The target is a HotDog ACOT-type domain-containing protein from an unclassified Acidovorax.

Target sequence: MDTENIPAPGDGLQTVLRTIPMPADLGIGGQIPIGWVLAQLDQAGAVLPGGHFSRNVALVQIDAIEIEAMPRLGDFVTFRARLLDAGTEHARVEVQALRTSRGGQGQEQGLEQEQEQEQEQEQILRTCLVYVPLPAEDSTPD

Starting minibinder sequence: HHRPGRGRYRLHVAVIPYRSRLPDGRRVPRTLPIPIGSDDPDFEPPTDEEIWQEILSNADSEEQARRMFAYFQENYGEKARRFRAEAAARR

Predicted starting complex, target first:
Amino acid sequence: MDTENIPAPGDGLQTVLRTIPMPADLGIGGQIPIGWVLAQLDQAGAVLPGGHFSRNVALVQIDAIEIEAMPRLGDFVTFRARLLDAGTEHARVEVQALRTSRGGQGQEQGLEQEQEQEQEQEQILRTCLVYVPLPAEDSTPD
Amino acid sequence: HHRPGRGRYRLHVAVIPYRSRLPDGRRVPRTLPIPIGSDDPDFEPPTDEEIWQEILSNADSEEQARRMFAYFQENYGEKARRFRAEAAARR
């Protein structure tokens, strides 16, 4: 491989957004609400379609979402994506969200508090979204 | 430790386009996603009033909120009603 366009290993998904829930993002009951996750999902989902069309895009569809876990305060939340089907009028993107605990340590061995990091990584969700390109003039309905 | 096959629930989301006004007066396209259905027995599908209130809290004006709500009813109203009926049948 002589180029720098190495495909993402494994499942073909690439990281498009990393974010950290903040205390201000907590909802009632001290939990990160699904609305926060959906806002991040839209932001992440737009990355590859925006690159494909070279312009702003609008989300027009979210497939049913398999929710497997919710992020917690202190997690890194990573969104990974790939284009599934992209033409001139529509782009379908697959998005996976993962939570990673920040409490783990990948530090040098030799200290008990510095034991091998146990990285807890869980899938939050996986879904497909559909985006359409916006005109150079903003024509989104009022 | 992750347990395979222990998915928690499936979520259905309505997607409502609108424009949001920036502080400098420009308008930018936005999308309001609203969960409307789920197979999670604890999920309560929102009523039309709850959907209206969510739209109103994101809109720049009541006039815009009405257009967004009309869009919702046209594209998701029947599905939202179906999800509410399904949830009621579970209890």
């Amino acid at each position: 491989m002589d180029t720098e366009n190495i495909p993402a290993p494994g499942d073909g998904l690439q990281t498009v957004l990393r974010t950290i829930p903040m205390p201000a993002d907590l909802g009632i009951g001290g939990q990160i609400p699904i609305g926060w996750v959906l806002a991040q999902l839209d932001q992440a989902g737009a990355v590859l379609p925006g690159g494909h069309f070279s312009r702003n895009v609008a989300l027009v569809q979210i497939d049913a979402i398999e929710i497997e876990a919710m992020p917690r305060l202190g997690d890194f939340v990573t969104f990974r994506a790939r284009l599934l089907d992209a033409g001139t009028e529509h782009a379908r993107v697959e998005v996976q969200a993962l939570r990673t605990s920040r409490g783990g340590q990948g530090q040098e061995q030799g200290l008990e508090q510095e034991q091998e990091q146990e990285q807890e990584q869980e899938q939050i969700l996986r879904t497909c979204l559909v985006y359409v390109p916006l005109p150079a003039e903003d024509s989104t309905p009022d | 430790h992750h347990r395979p096959g222990r998915g928690r629930y499936r979520l259905h989301v309505a997607v409502i386009p609108y424009r949001s006004r920036l502080p400098d007066g420009r308008r930018v396209p936005r999308t309001l996603p609203i969960p409307i259905g789920s197979d999670d027995p604890d999920f309560e599908p929102p009523t039309d009033e709850e959907i209206w209130q969510e739209i109103l809290s994101n809109a720049d004006s009541e006039e815009q909120a009405r257009r967004m709500f009309a869009y919702f009813q046209e594209n998701y109203g029947e599905k939202a009603r179906r999800f509410r009926a399904e949830a009621a049948a579970r209890r």

Nothing here comes from a binding measurement: every structure and every outcome is a prediction.

## Trial 1: R19Y

Arg19, on the binder's first strand, has no steady contact with the target. How does the R19Y variant compare with the starting design in predicted affinity?

It outperforms the start and becomes the working design. Tyr19 only grazes the target's Leu134, while elsewhere the binder's Arg8 gains a salt bridge to the target's Glu68. So light a touch hardly explains the gain, and the effect may be indirect.

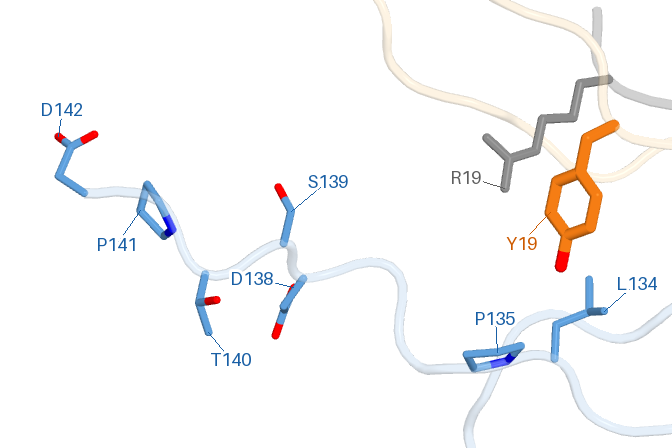
R19Y near the target's Leu134, Pro135 and Asp138 to Asp142, with the old side chain gray, the new one orange and target residues blue. Only one of the repeated predictions is pictured each time, with dashes for its possible hydrogen bonds; only those that persist from model to model count as bonds in the text.

## Trial 2: Y9L

The binder's Tyr9, on the first strand, makes a backbone hydrogen bond with the target's Ile67 and packs against it. Is Y9L affinity-enhancing, affinity-reducing or affinity-neutral?

It is predicted to be strongly affinity-reducing and is dropped. The binder no longer docks convincingly. Leucine is hydrophobic and offers the same backbone groups, so what is missing is probably the reach and flat face of the aromatic ring.

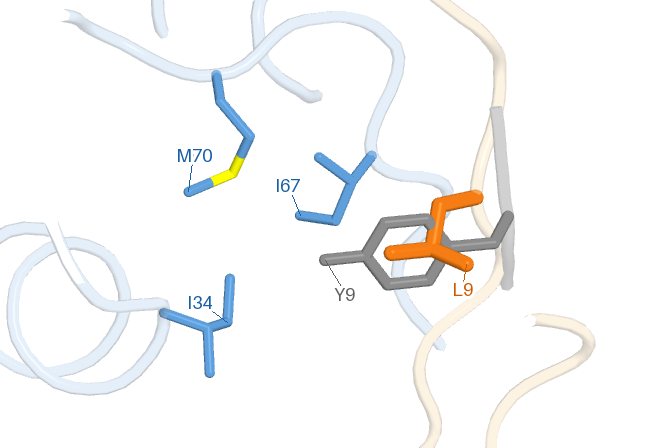
Y9L with the target's Ile34, Ile67 and Met70.

## Trial 3: Y9R

Y9R puts a long, positive side chain in place of the same tyrosine beside the target's Ile67. Is this variant worth synthesizing for tighter binding?

No, it is expected to bind far worse, and no reliable pose emerges. Arginine has the length, but a flexible, charged chain is probably a poor substitute for a rigid ring against isoleucine. Tyr9 stays.

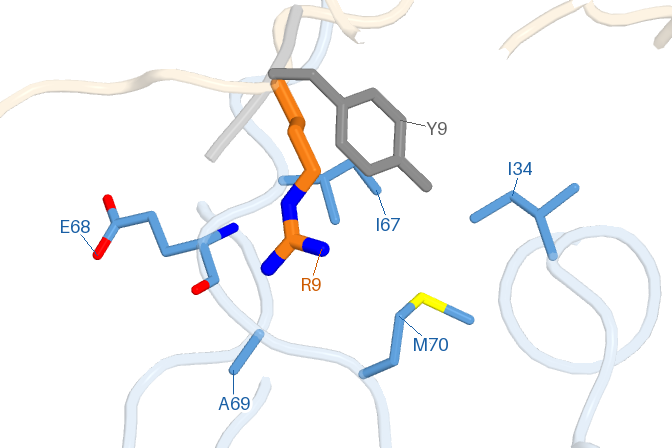
Y9R with the target's Ile34 and Ile67 to Met70.

## Trial 4: R10K+V13Q

On the binder's first strand, Arg10 rests against the target's Ala64 and Glu66, forming a salt bridge with the latter, and Val13 packs against the target's Leu38 and Ile62. How does R10K+V13Q alter the interaction?

The modelled interaction is greatly diminished, so neither swap is kept. The binder's placement becomes uncertain. Lysine keeps the charge but has less hydrogen-bonding capacity than arginine, and glutamine brings a polar amide to a greasy patch. Either could be responsible.

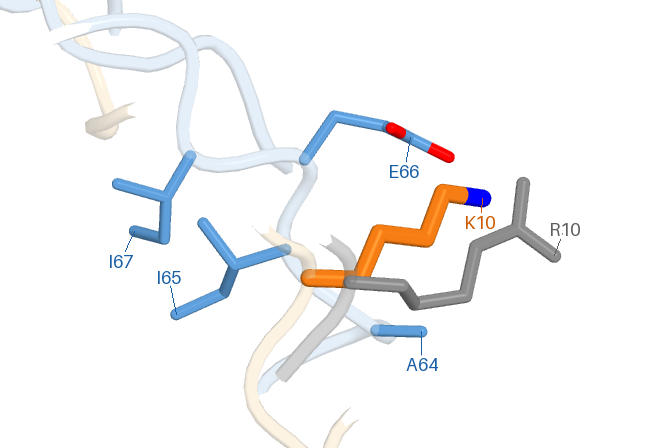
R10K, laid onto the earlier design's pose, with the target's Ala64 to Ile67.

## Trial 5: Y9E+R10L

The binder's Tyr9 holds the target's Ile67, and its neighbor Arg10 pairs with the target's Glu66. Does Y9E+R10L improve binding?

No, it makes predicted binding much worse and is set aside. Glu9 retains the backbone bond and packing with Ile67, and Leu10 still lies against Ala64 and Glu66, but the salt bridge is gone. The binder's Arg8 also shifts its packing from the target's Glu68 to Glu66. Backbone pairing alone seems insufficient, though the costs of the lost ring and the lost salt bridge cannot be separated.

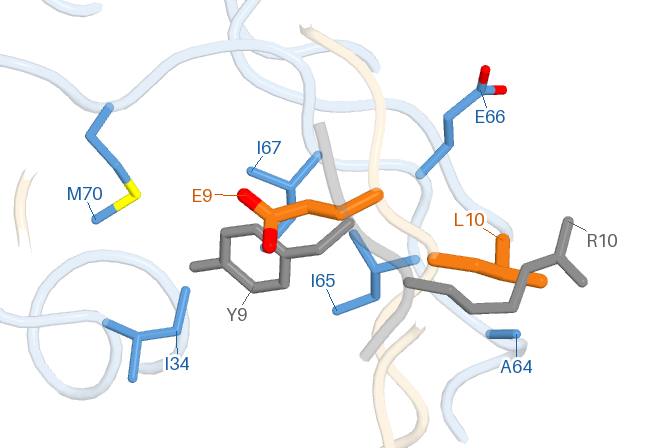
Y9E+R10L with the target's Ile34, Ala64 to Ile67 and Met70.

## Trial 6: T31Q+P35A

On the binder's second strand, Thr31 packs against the target's Leu59, and Pro35 against the target's helix at Leu38. For binding, is T31Q+P35A one to keep or toss?

Toss it, since predicted binding worsens sharply. No dependable complex forms. Threonine's branched side chain favors strands and proline restrains the backbone, so these swaps may loosen the strand as well as disturb its packing. Their separate shares are unknown.

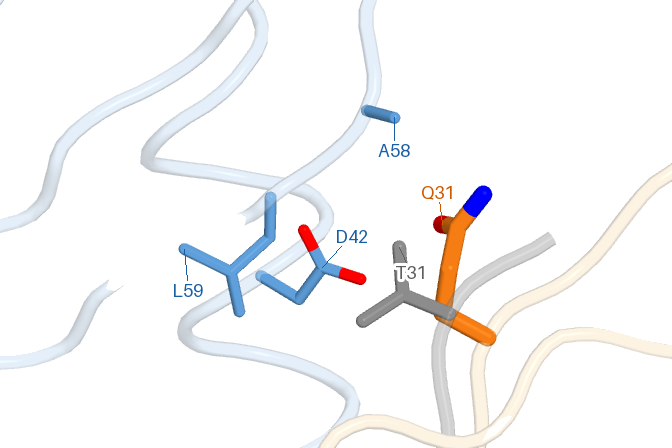
T31Q with the target's Asp42, Ala58 and Leu59.

## Trial 7: P29K

Pro29, also on the binder's second strand, packs against the target's Leu134. How does P29K compare with the working design in affinity?

It is predicted to fall short, so proline stays. Lys29 still meets Leu134 and also reaches the target's Ala58, while the binder's Arg8 loses its salt bridge to Glu68. Extra contact need not help: a compact, rigid ring may suit this nonpolar spot better than a mobile, charged chain.

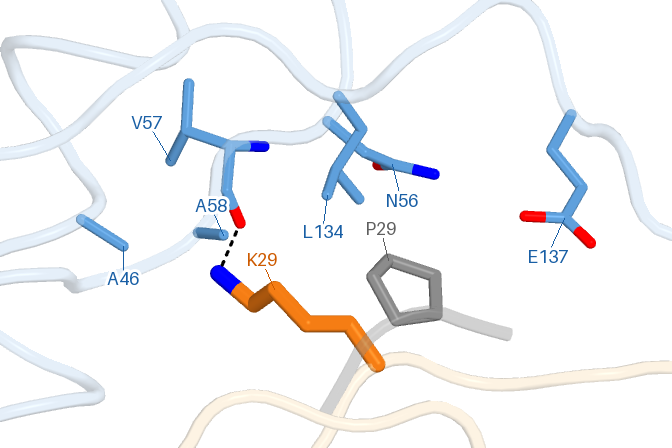
P29K with the target's Ala46, Asn56 to Ala58, Leu134 and Glu137.

## Trial 8: R8V+Y9R

The binder's Arg8, in the loop before the first strand, packs and forms a salt bridge with the target's Glu68, while Tyr9 holds the target's Ile67. Does R8V+Y9R enhance affinity, reduce it or leave it neutral?

It greatly reduces computed affinity and is discarded, with the docking left unsettled. Valine cannot form a salt bridge, but Y9R alone already does severe damage, so this trial says little about position 8.

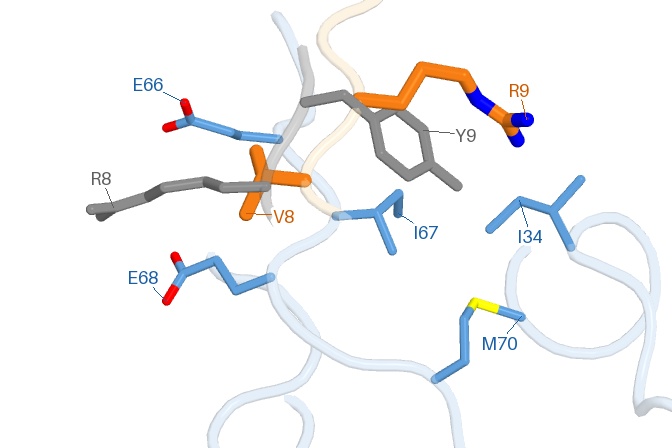
R8V+Y9R with the target's Ile34, Glu66 to Glu68 and Met70.

## Trial 9: Y9H+P35A

The binder's Tyr9 lies against the target's Ile67, and Pro35 against the target's Leu38. Would Y9H+P35A be worth making for a tighter binder?

No, the prediction is for much weaker binding, and no trustworthy pose is found. Histidine is aromatic but smaller and more polar than tyrosine, which fits a need for a large ring here. However, P35A also appears in a poorly faring pair in trial 6 and could be the cause. Neither swap is adopted.

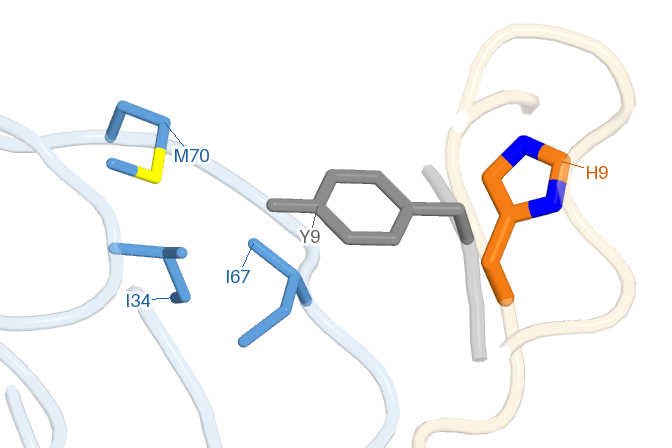
Y9H with the target's Ile34, Ile67 and Met70.

## Trial 10: V15Y+P29F

Val15, on the binder's first strand, nestles against the target's strand from Leu59 to Ile62, and Pro29 touches the target's Leu134. What does V15Y+P29F do to the interaction?

It severely diminishes the predicted interaction and is rejected. The binder finds no clear docking position. Both swaps put large rings where compact residues fit, so crowding is plausible, though it cannot be pinned on either site.

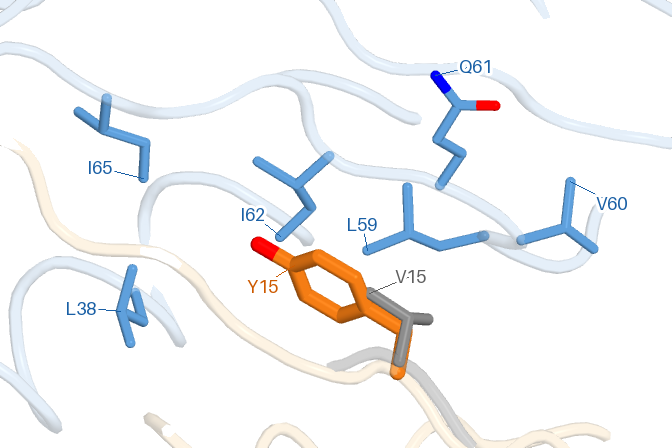
V15Y, laid onto the earlier design's pose, with the target's Leu38, Leu59 to Ile62 and Ile65.

## Trial 11: R26I

Arg26, on the binder's second strand, only brushes Glu137 in the target's C-terminal tail. Does R26I improve binding?

No, modelled binding is far worse, and arginine remains. Ile26 makes just a glancing contact with the target's Thr140. These contacts do not explain so large a drop. The tail is acidic, so losing a nearby positive charge may contribute.

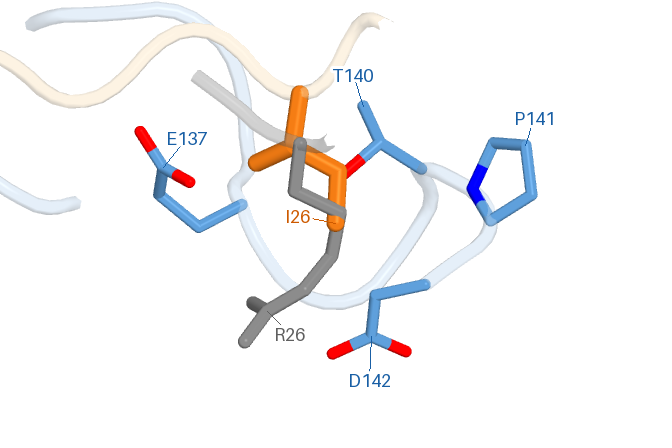
R26I with the target's Glu137 and Thr140 to Asp142.

## Trial 12: V15N

V15N replaces the binder's valine against the target's Leu59, Val60, Gln61 and Ile62 with a polar residue of similar size. Keep or toss?

Toss, as binding is expected to worsen greatly. The pose is no longer well defined. Asparagine is costly to bury and less suited to a strand than valine. Taken with trial 10, this suggests that the site needs a side chain that is both small and hydrophobic.

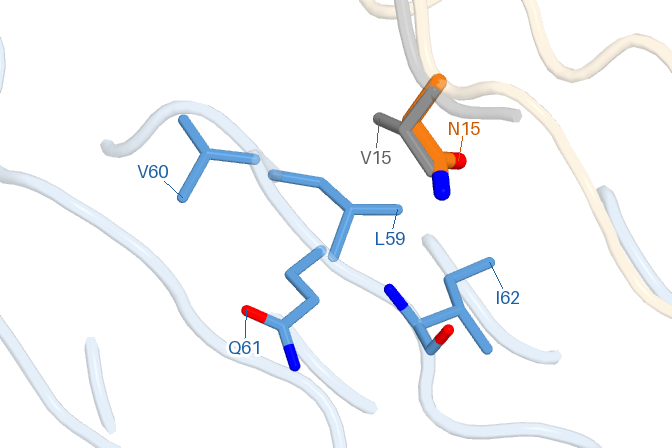
V15N, laid onto the earlier design's pose, with the target's Leu59 to Ile62.

## Trial 13: H12E+R27H

His12, on the binder's first strand, packs against the target's Ala64, and Arg27, on the second, lightly touches the target's Glu137. How does H12E+R27H measure up to the working design?

It falls short in predicted affinity and is not retained. Glu12 only skims Ala64, and His27 has no lasting target contact. Both swaps make the binder less positive toward an acidic partner, which may matter, but neither is tested alone.

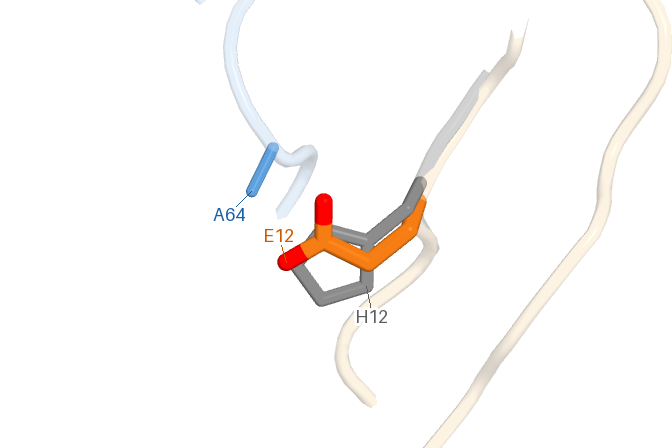
H12E with the target's Ala64.

## Trial 14: V13Y+V15Q

The binder's Val13 packs against the target's Leu38 and Ile62, and Val15 against the stretch from Leu59 to Ile62. Is V13Y+V15Q enhancing, reducing or neutral for affinity?

It is computed to be strongly reducing, with no credible pose, and both valines stay. Glutamine at 15 is larger and more polar than that site appears to accept. Tyrosine may crowd position 13, but the other swap could account for the whole loss.

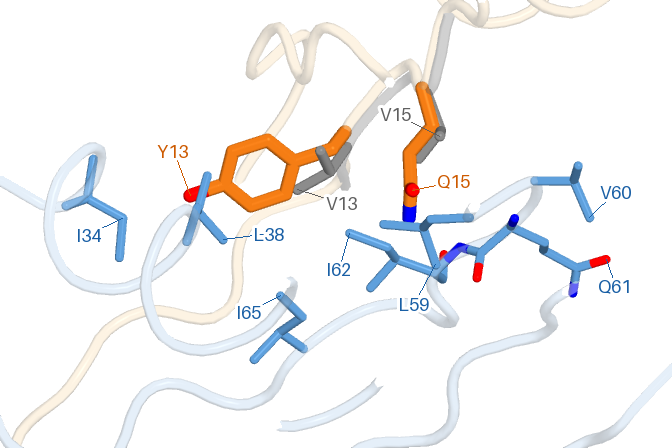
V13Y+V15Q, laid onto the earlier design's pose, with the target's Ile34, Leu38, Leu59 to Ile62 and Ile65.

## Trial 15: N75R

Asn75, on the binder's second helix, makes no consistent contact with the target. Is N75R worth synthesizing if the goal is tighter binding?

Yes, it is predicted to bind better and joins R19Y in the working design. Arg75 hydrogen-bonds to the backbone of the target's Val60, although the binder's His12 eases off the target's Ala64. Arginine's length probably lets the helix reach a backbone carbonyl that asparagine cannot.

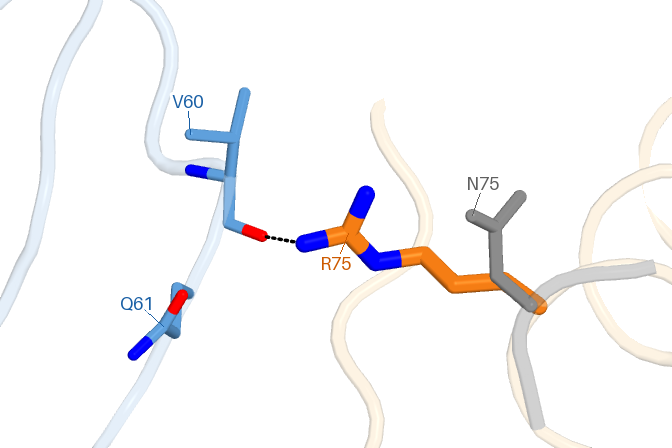
N75R with the target's Val60 and Gln61.

## Trial 16: P4L

Pro4 sits in the binder's N-terminal loop, without any steady hold on the target. How does P4L change the interaction?

It leaves the predicted strength about the same and is not carried forward. Leu4 also stays clear of the target, which likely explains the indifference. A salt bridge appears between the binder's Arg27 and the target's Asp142, without evident benefit.

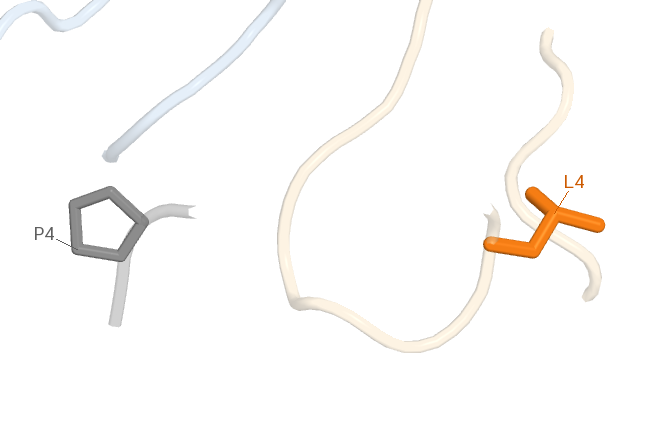
P4L, with the old binder laid onto the new pose and no target residue close enough to draw.

## Trial 17: H12Y

In the working design, the binder's His12 now only grazes the target's Ala64. Does H12Y improve binding?

No, it is roughly neutral in the prediction, so histidine stays. Tyr12 does pack against Ala64, but alanine offers little surface to bury. Position 12 seems peripheral, with little to gain from a bigger ring.

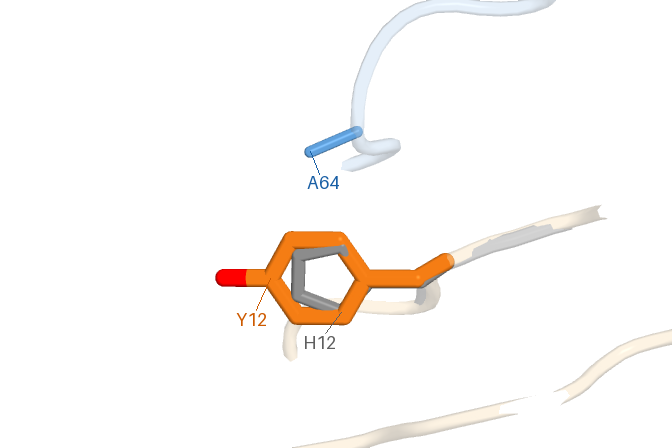
H12Y with the target's Ala64.

## Trial 18: P33F+Y76F

Pro33, on the binder's second strand, packs against the target's Leu38, and Tyr76, on the second helix, just brushes the target's Val60. Should P33F+Y76F be kept or tossed?

Keep it, because predicted binding improves, and both swaps enter the working design. Phe33 spans the target's helix at Leu38, Ala39 and Asp42 and its strand at Leu59 and Ile62. Phe76 still only brushes Val60. Elsewhere, the binder's Pro17 gains packing on the target's Ala58, Arg27 meets the target's Thr140 and hydrogen-bonds to the backbone of Pro141, and Pro35 leaves Leu38. Filling the space between helix and strand is a plausible source of the gain, but the pair does not isolate either swap.

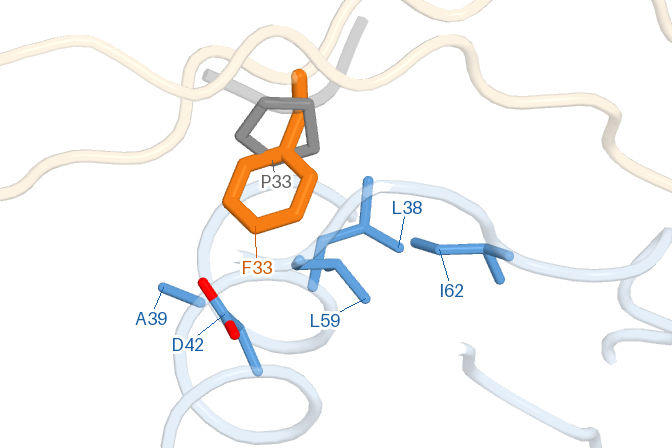
P33F with the target's Leu38, Ala39, Asp42, Leu59 and Ile62.

The best design overall carries R19Y+N75R+P33F+Y76F. It is predicted to bind far better than the start, with a confidently modelled interface.

Final sequence: HHRPGRGRYRLHVAVIPYYSRLPDGRRVPRTLFIPIGSDDPDFEPPTDEEIWQEILSNADSEEQARRMFAYFQERFGEKARRFRAEAAARR

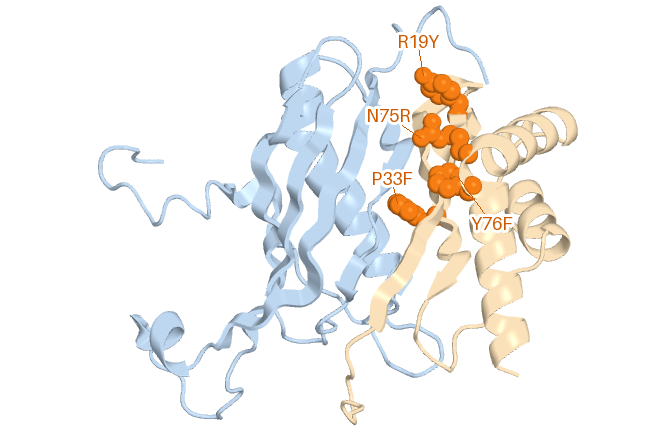
The whole final complex, with the target pale blue, the binder pale orange and side chains that differ from the start as orange spheres.

The predictions favor a binder that pairs a strand with the target's edge, through backbone bonds from Tyr9 to the target's Ile67 and from Leu11 to its Ile65. Position 9 appears to need a large aromatic ring, and position 15 a small, branched hydrophobic residue against the target's Leu59 to Ile62. The binder's Leu11 and Val13 cover the target's Ile34 and Leu38, though neither is tested alone. There is room for phenylalanine at 33 between the target's helix and strand, flanked by the binder's Thr31, which hydrogen-bonds to the target's Asp42.

Around this core, the models favor arginines: at 8 and 10 for the target's Glu68 and Glu66, at 26 and 27 near its acidic tail, and at 75 for the backbone of its Val60. Only those at 26 and 75 are supported by single swaps. Tyrosine is preferred to arginine at 19 for unclear reasons, and the swaps tried alone at 4 and 12 change little. The predictions argue against replacing Tyr9, putting polar or bulky residues at 13 and 15, trading Pro29 for lysine, and stripping positive charge from the binder's rim.